# Designing a minibinder for L-ectoine synthase

The target is L-ectoine synthase: MIVKTKEEVVGTPREIFAPNGHWISRRYLLAGEGMGFSFHETIILAGTKTHIHYQNHLEAVFCVQGRGEVELIPSGERFLIEEGVMYALDKHDEHYLSASEEMRLICVFNPPLQGNEVHDEKGVYPLKKGQ

The starting binder is: QNALFERLMRMIRFLMRDSKRRQKISALKYLLMMLRAEKEEEEDEEDKETIEEVMQIIERILQQLEKEEEEESSQNQ

The two are predicted to dock like this:
Amino acid sequence: MIVKTKEEVVGTPREIFAPNGHWISRRYLLAGEGMGFSFHETIILAGTKTHIHYQNHLEAVFCVQGRGEVELIPSGERFLIEEGVMYALDKHDEHYLSASEEMRLICVFNPPLQGNEVHDEKGVYPLKKGQ
Amino acid sequence: QNALFERLMRMIRFLMRDSKRRQKISALKYLLMMLRAEKEEEEDEEDKETIEEVMQIIERILQQLEKEEEEESSQNQ
Repeated sequence: MIVKTKEEVVGTPREIFAPNGHWISRRYLLAGEGMGFSFHETIILAGTKTHIHYQNHLEAVFCVQGRGEVELIPSGERFLIEEGVMYALDKHDEHYLSASEEMRLICVFNPPLQGNEVHDEKGVYPLKKGQ
Repeated sequence: QNALFERLMRMIRFLMRDSKRRQKISALKYLLMMLRAEKEEEEDEEDKETIEEVMQIIERILQQLEKEEEEESSQNQ
């Protein structure tokens, strides 16, 4: 039985801040918990657009609150994300995730994340504009 | 440059409304540590200056929150 409170995650190594200021990730379950998946609460800050390509994980996302959009790459197909919408990157889909309003998302990854990953296919997300 | 400042300030404002004082202190300390590391790796002088400005704001917020935490503890004795 695993129970984790917000108090056990916020302000610890399980809370990751995007260097570019786009998001905050609160990682309740990671590979070390042995569940076979990871489980995160992610805050996407309003007015942001983030390029994401998880080449080694499938992800399911549920929007608890807020409003944004997923734009698939290369097709350009777009999906409105708002409260009650789930999307799953079942083909390791490269996309943009944007927030018109601050979004609170629940994210599940299979296989699980190790703990300090950021959204950049090169492993480090630069603070430079346009990347 | 204003965009980075605004995004980091939104992150701070989110933390200030999302948590109780003890968690705010812990989260801001961790954010400050992360920003210090990012400043050392940053090559753009304008972005580096932005990060430094935000770090100073966080330090002032932490000073006030820690003072309030200390005062509350003293009243409960």

Every structure and binding outcome here is computed, not measured.

## Aspartate 18 to glutamine

The binder's loop residue Asp18 forms salt bridges with target Lys6, Arg26 and Arg104, and its backbone hydrogen-bonds to Lys6. Does glutamine improve complementarity?

Prediction: No, binding worsens. No reliable complex emerges, probably because a neutral amide cannot balance this positive cluster. The starting design remains the baseline.

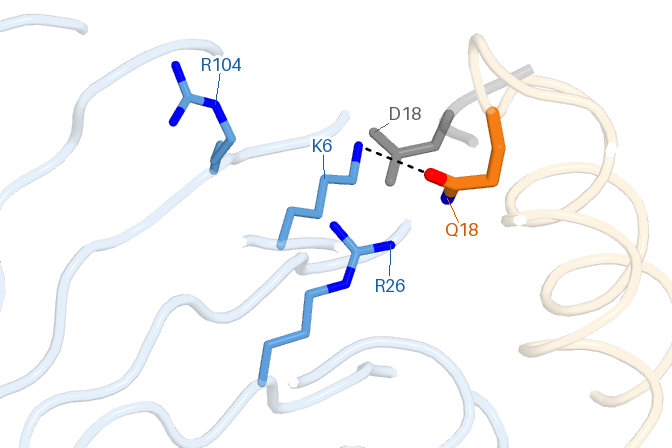
Aspartate 18 to glutamine, with the old side chain gray, the new one orange, and target Lys6, Arg26 and Arg104 blue. Each close-up shows one of several predicted models, with close polar atoms joined by dashes; the text follows the consensus of the predictions, so the two can differ.

## Isoleucine 51 to tyrosine

Ile51, in the binder's third helix, makes no lasting target contact. Would tyrosine make the binder better?

Prediction: Probably, yes. Tyr51 just grazes target Pro19. Its longer reach may help, though so light a contact hardly explains the gain. This variant becomes the baseline.

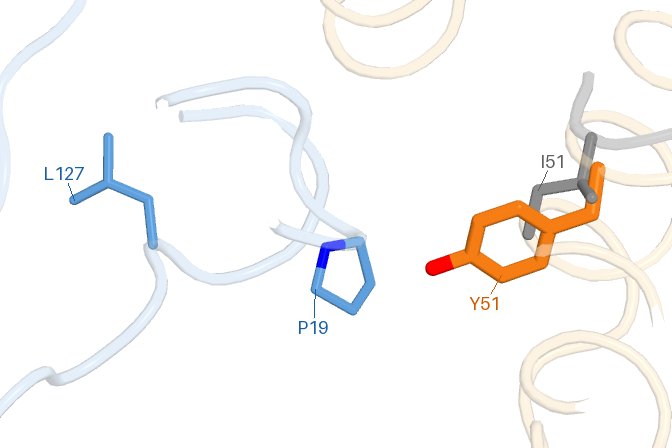
Isoleucine 51 to tyrosine, with target Pro19 and Leu127.

## Leucine 4 to valine, phenylalanine 14 to glutamine, glutamine 23 to tyrosine

In the binder's first helix, Leu4 rests on target Asn20, and Phe14 on Ile24, Arg26, Ile43, Leu45 and Glu102. Gln23, in its second helix, meets target Glu7 and Val10. How do these substitutions together affect binding?

Prediction: Very unfavourably; binding suffers badly and no convincing complex forms. Putting a polar amide on a largely hydrophobic patch at position 14 is a plausible cause, but the three effects cannot be separated. The baseline stands.

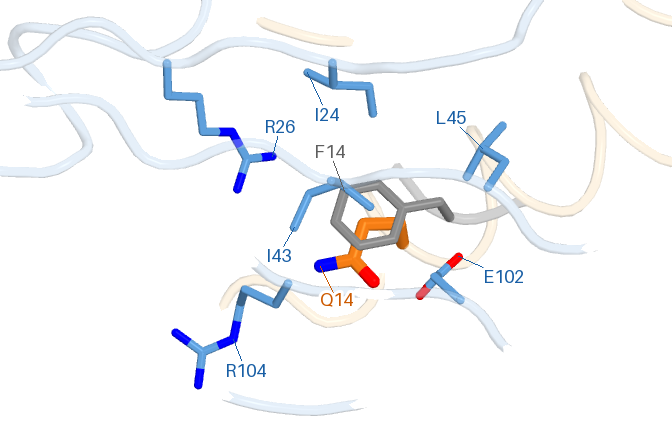
Phenylalanine 14 to glutamine, with target Ile24, Arg26, Ile43, Leu45, Glu102 and Arg104.

## Glutamine 23 to tryptophan

The binder's Gln23 lies against target Glu7 and Val10. Does tryptophan improve the fit?

Prediction: No, binding weakens. Trp23 touches target Lys6 and hydrogen-bonds to Glu7, which also pairs with binder Arg22. However, binder Asp18 loses its backbone bond to Lys6 and its bridge to Arg26, suggesting that the bulky ring disturbs the nearby loop. Gln23 stays.

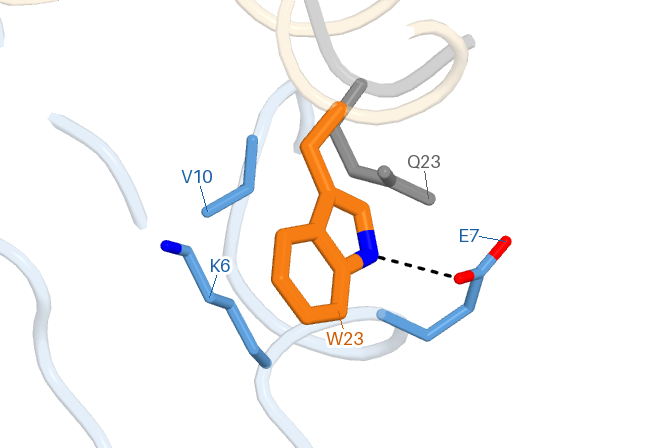
Glutamine 23 to tryptophan, with target Lys6, Glu7 and Val10.

## Arginine 10 to lysine, serine 26 to lysine, tyrosine 30 to asparagine

The binder's Arg10 hydrogen-bonds to the backbone of target Ala46. In its second helix, Ser26 touches target Gly11, while Tyr30 covers Gly11, Thr12, Pro13 and Phe17. Would these substitutions make a better binder?

Prediction: Probably, yes. Lys10 keeps the Ala46 bond, and Lys26 reaches the backbone of target Glu7 and Val10. Asn30 still touches Gly11 and Phe17, and adds hydrogen bonds to Glu15 and to the backbone of Thr12 and Glu15. Exposed backbone seems to welcome these donors, although no single substitution can claim the gain. All three enter the baseline.

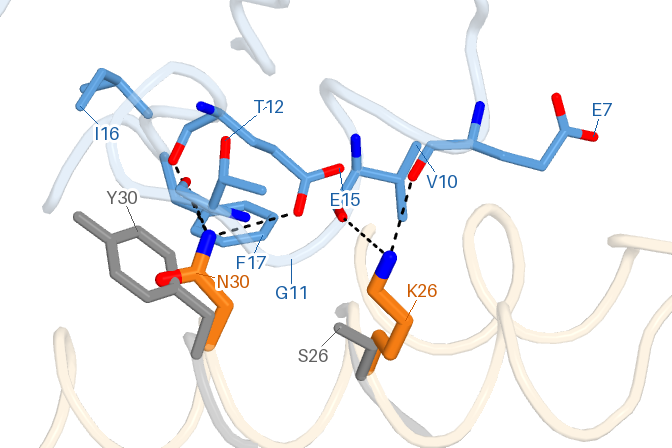
Tyrosine 30 to asparagine and serine 26 to lysine, with target Glu7, Val10, Gly11, Thr12, Glu15 and Phe17.

## Glutamine 23 to glutamate

The binder's Gln23 now leans on target Glu7. What does glutamate here do to binding?

Prediction: The effect is unfavourable. Glu23 only brushes target Lys6, Glu7 and Val10. Binder Asp18 regains bonds, but binder Lys20 loses a salt bridge to Glu7, and Asn30 loses a bond to Glu15. Repulsion from Glu7 is a likely cause. The baseline keeps glutamine.

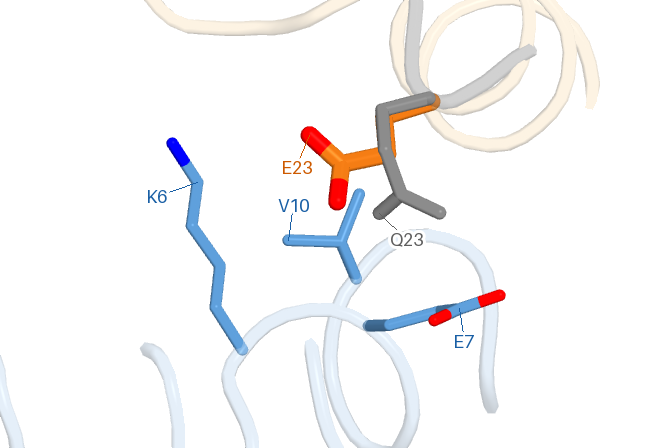
Glutamine 23 to glutamate, with target Lys6, Glu7 and Val10.

## Phenylalanine 14 to methionine

The binder's Phe14 sits against target Ile24, Ile43 and Glu102. Does methionine improve complementarity?

Prediction: No, binding worsens greatly. Met14 reaches both isoleucines but misses Glu102, and binder Lys26 and Asn30 each lose a hydrogen bond. A flexible chain, though hydrophobic, apparently cannot replace a broad, rigid ring. Phe14 stays.

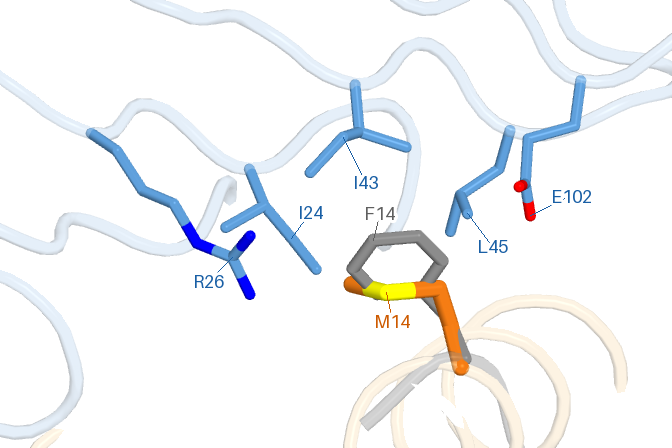
Phenylalanine 14 to methionine, with target Ile24, Arg26, Ile43, Leu45 and Glu102.

## Asparagine 30 to histidine

The binder's Asn30 touches target Gly11 and Phe17, and hydrogen-bonds to Glu15 and the backbone of Thr12 and Glu15. Would histidine make the binder better?

Prediction: Probably not; it looks about the same. His30 preserves both backbone bonds, though not the one to Glu15's side chain. Like an amide, its ring can donate and accept hydrogen bonds, which may explain the tolerance. The baseline keeps Asn30.

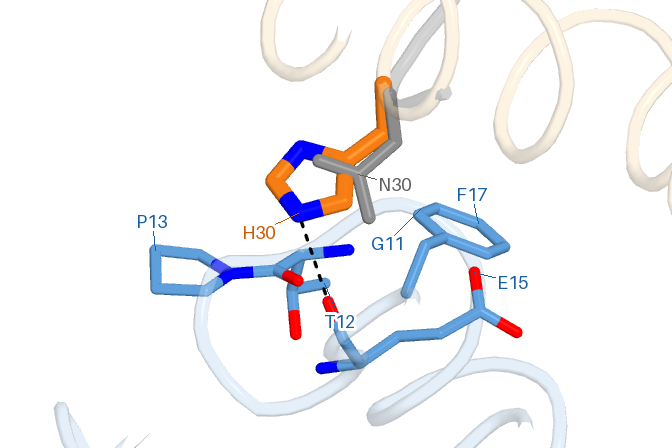
Asparagine 30 to histidine, with target Gly11, Thr12, Pro13, Glu15 and Phe17.

## Arginine 7 to aspartate

Arg7, in the binder's first helix, hydrogen-bonds to the backbone of target Asn20 and lies along Gly21 and His22. How does aspartate affect binding?

Prediction: Favourably; binding improves. Asp7 keeps the Gly21 and His22 contacts and trades the Asn20 bond for one to His22. Binder Leu8, Phe14 and Leu15 gain contacts with target Gly21, Leu45 and Ile24 respectively, so the shorter side chain may let the helix settle more snugly. This becomes the baseline.

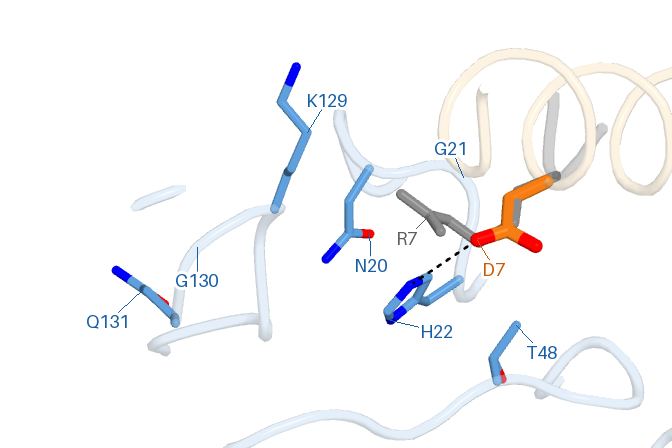
Arginine 7 to aspartate, with target Asn20, Gly21, His22 and Thr48.

## Asparagine 30 to lysine

The binder's Asn30 still bonds to target Thr12 and Glu15, beside Gly11 and Phe17. Does lysine improve the fit?

Prediction: No, binding is far worse, with no dependable docking position. Despite the nearby glutamate, a long, charged chain probably cannot reproduce the close backbone bonds that asparagine and histidine make. Asn30 stays.

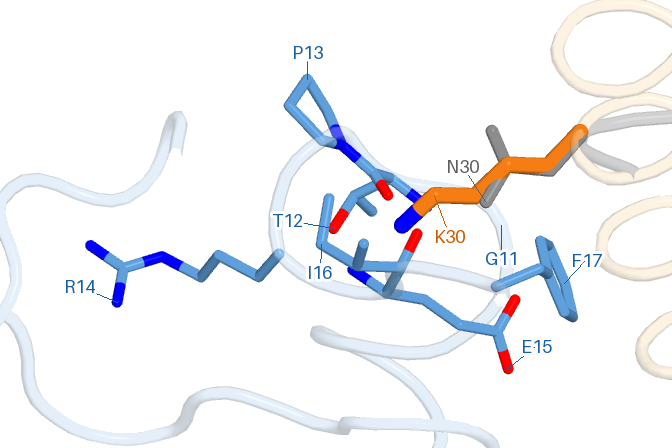
Asparagine 30 to lysine, overlaid on the baseline's pose, with target Gly11, Thr12, Glu15 and Phe17.

## Phenylalanine 14 to tyrosine, alanine 27 to serine, methionine 34 to threonine

The binder's Phe14 contacts target Ile24, Ile43, Leu45 and Glu102. In its second helix, Ala27 skims target Val10, Gly11, Glu15 and Phe17, while Met34 rests on Phe17 and Pro19. Would this combination make a better binder?

Prediction: Probably not; it looks much the same. Tyr14 keeps all those contacts except Leu45, Ser27 hydrogen-bonds to Glu15, and Thr34 only grazes Phe17. Keeping an aromatic ring at position 14 probably helps preserve the interface, though gains and losses could be cancelling. None is carried forward.

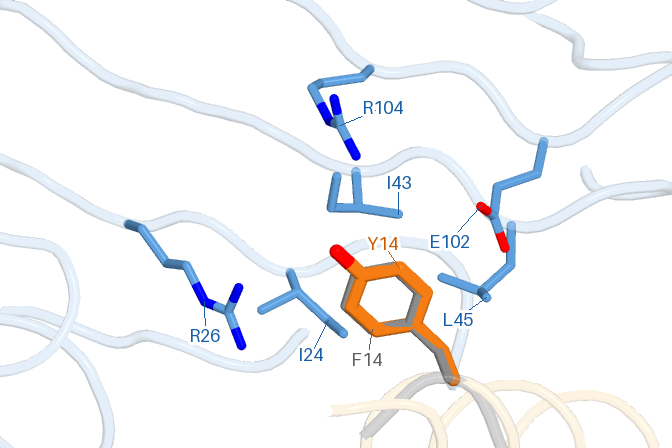
Phenylalanine 14 to tyrosine, with target Ile24, Ile43, Leu45 and Glu102.

## Alanine 27 to serine

The binder's Ala27 lightly touches target Val10, Gly11, Glu15 and Phe17. What is the effect of serine alone?

Prediction: Neutral; binding is essentially unaltered. Ser27 again bonds to Glu15 and binder Lys26 gains contacts, while Phe14 loses target Leu45. The new bond may merely repay the cost of taking a hydroxyl out of water. Ala27 stays.

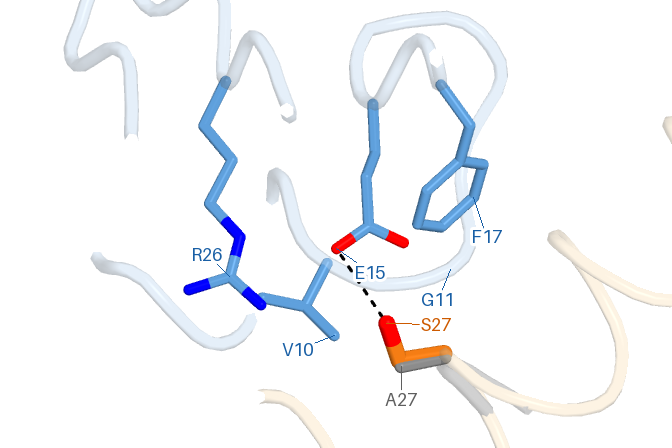
Alanine 27 to serine, with target Val10, Gly11, Glu15 and Phe17.

## Lysine 10 to glutamate, leucine 15 to lysine, methionine 34 to isoleucine

The binder's Lys10 bonds to the backbone of target Ala46, Leu15 lies on Phe17 and Ile24, and Met34 meets Phe17 and Pro19. Do these substitutions improve complementarity?

Prediction: No, binding worsens sharply, and no credible complex appears. Glutamate cannot donate lysine's hydrogen bond, Lys15 brings charge to a hydrophobic surface, and isoleucine branches where methionine extends. Any of these might contribute. The baseline stands.

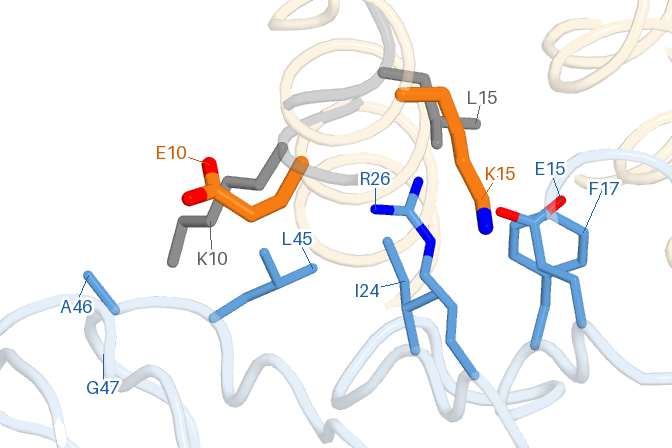
Leucine 15 to lysine and lysine 10 to glutamate, overlaid on the baseline's pose, with target Phe17, Ile24, Leu45 and Ala46.

## Leucine 8 to alanine

Leu8, in the binder's first helix, rests on target Gly21. Would alanine make the binder better?

Prediction: Probably not; it looks far worse. Ala8 makes no lasting target contact, and binder Leu4, Asp7 and Leu15 lose their packing against target Asn20, His22 and Ile24 respectively. Glycine has no side chain to offer, so leucine's reach may be what seats the helix here. Leu8 stays.

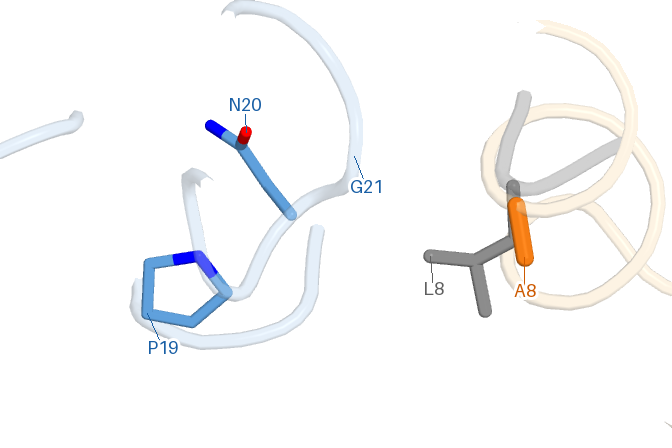
Leucine 8 to alanine, with target Pro19, Asn20 and Gly21.

## Serine 73 to arginine

Ser73, late in the binder's third helix, has no stable contact with the target. How does arginine affect binding?

Prediction: The effect is neutral. Arg73 makes no stable contact either, presumably because it lies too far from the interface. The baseline keeps serine.

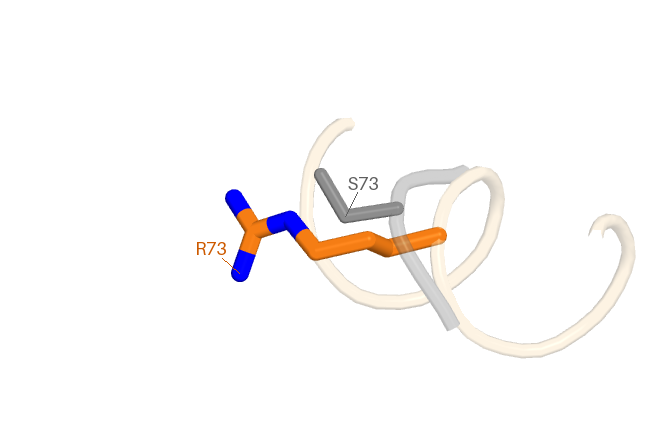
Serine 73 to arginine, with no target residue close enough to draw.

## Phenylalanine 14 to alanine

The binder's Phe14 spans target Ile24, Ile43, Leu45 and Glu102. Does alanine improve the fit?

Prediction: No, binding is far worse, and no trustworthy complex forms. A methyl group probably leaves this patch largely uncovered, consistent with a need for an aromatic ring. Phe14 stays.

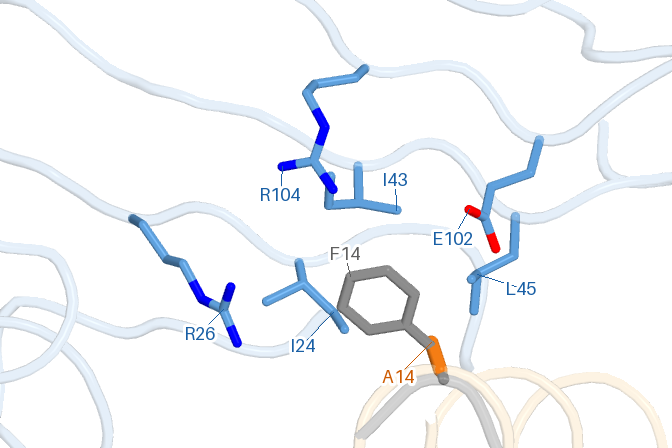
Phenylalanine 14 to alanine, overlaid on the baseline's pose, with target Ile24, Ile43, Leu45 and Glu102.

## The resulting design

The best design carries five substitutions: arginine 7 to aspartate, arginine 10 to lysine, serine 26 to lysine, tyrosine 30 to asparagine and isoleucine 51 to tyrosine. It is predicted to bind far better than the starting design, through a confidently modelled interface.

Its sequence is: QNALFEDLMKMIRFLMRDSKRRQKIKALKNLLMMLRAEKEEEEDEEDKETYEEVMQIIERILQQLEKEEEEESSQNQ

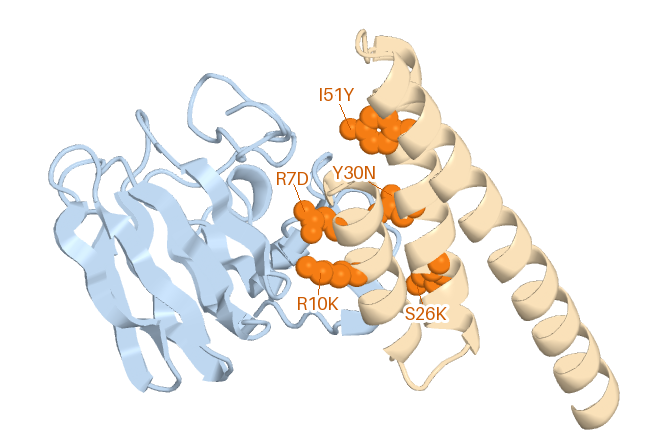
The final complex, with the target pale blue, the binder pale orange and the substituted side chains as orange spheres.

## What this target wants

The predictions favor a hydrophobic centre, with binder Met11, Phe14, Leu15, Leu31 and Met34 covering target Phe17, Ile24, Ile43 and Leu45. Position 14 appears to need an aromatic ring, and position 8 more bulk than alanine to reach target Gly21.

Around that centre, they favor well-placed polar groups. Binder Asp7 bonds to target His22, and Asn30 to the backbone of Thr12 and Glu15, where histidine also serves. Binder Lys10, Lys26 and Tyr51 bond to the backbone of target Ala46, Glu7 and Pro19 respectively in the final model. Binder Arg17 pairs with target Glu102, and Asp18 with Lys6.

The predictions argue against removing the ring at binder position 14, shrinking Leu8, neutralising Asp18, placing lysine at 30, or putting tryptophan or glutamate at 23 beside target Glu7. An extra hydrogen bond at 27 or a distant charge at 73 brings no clear predicted gain.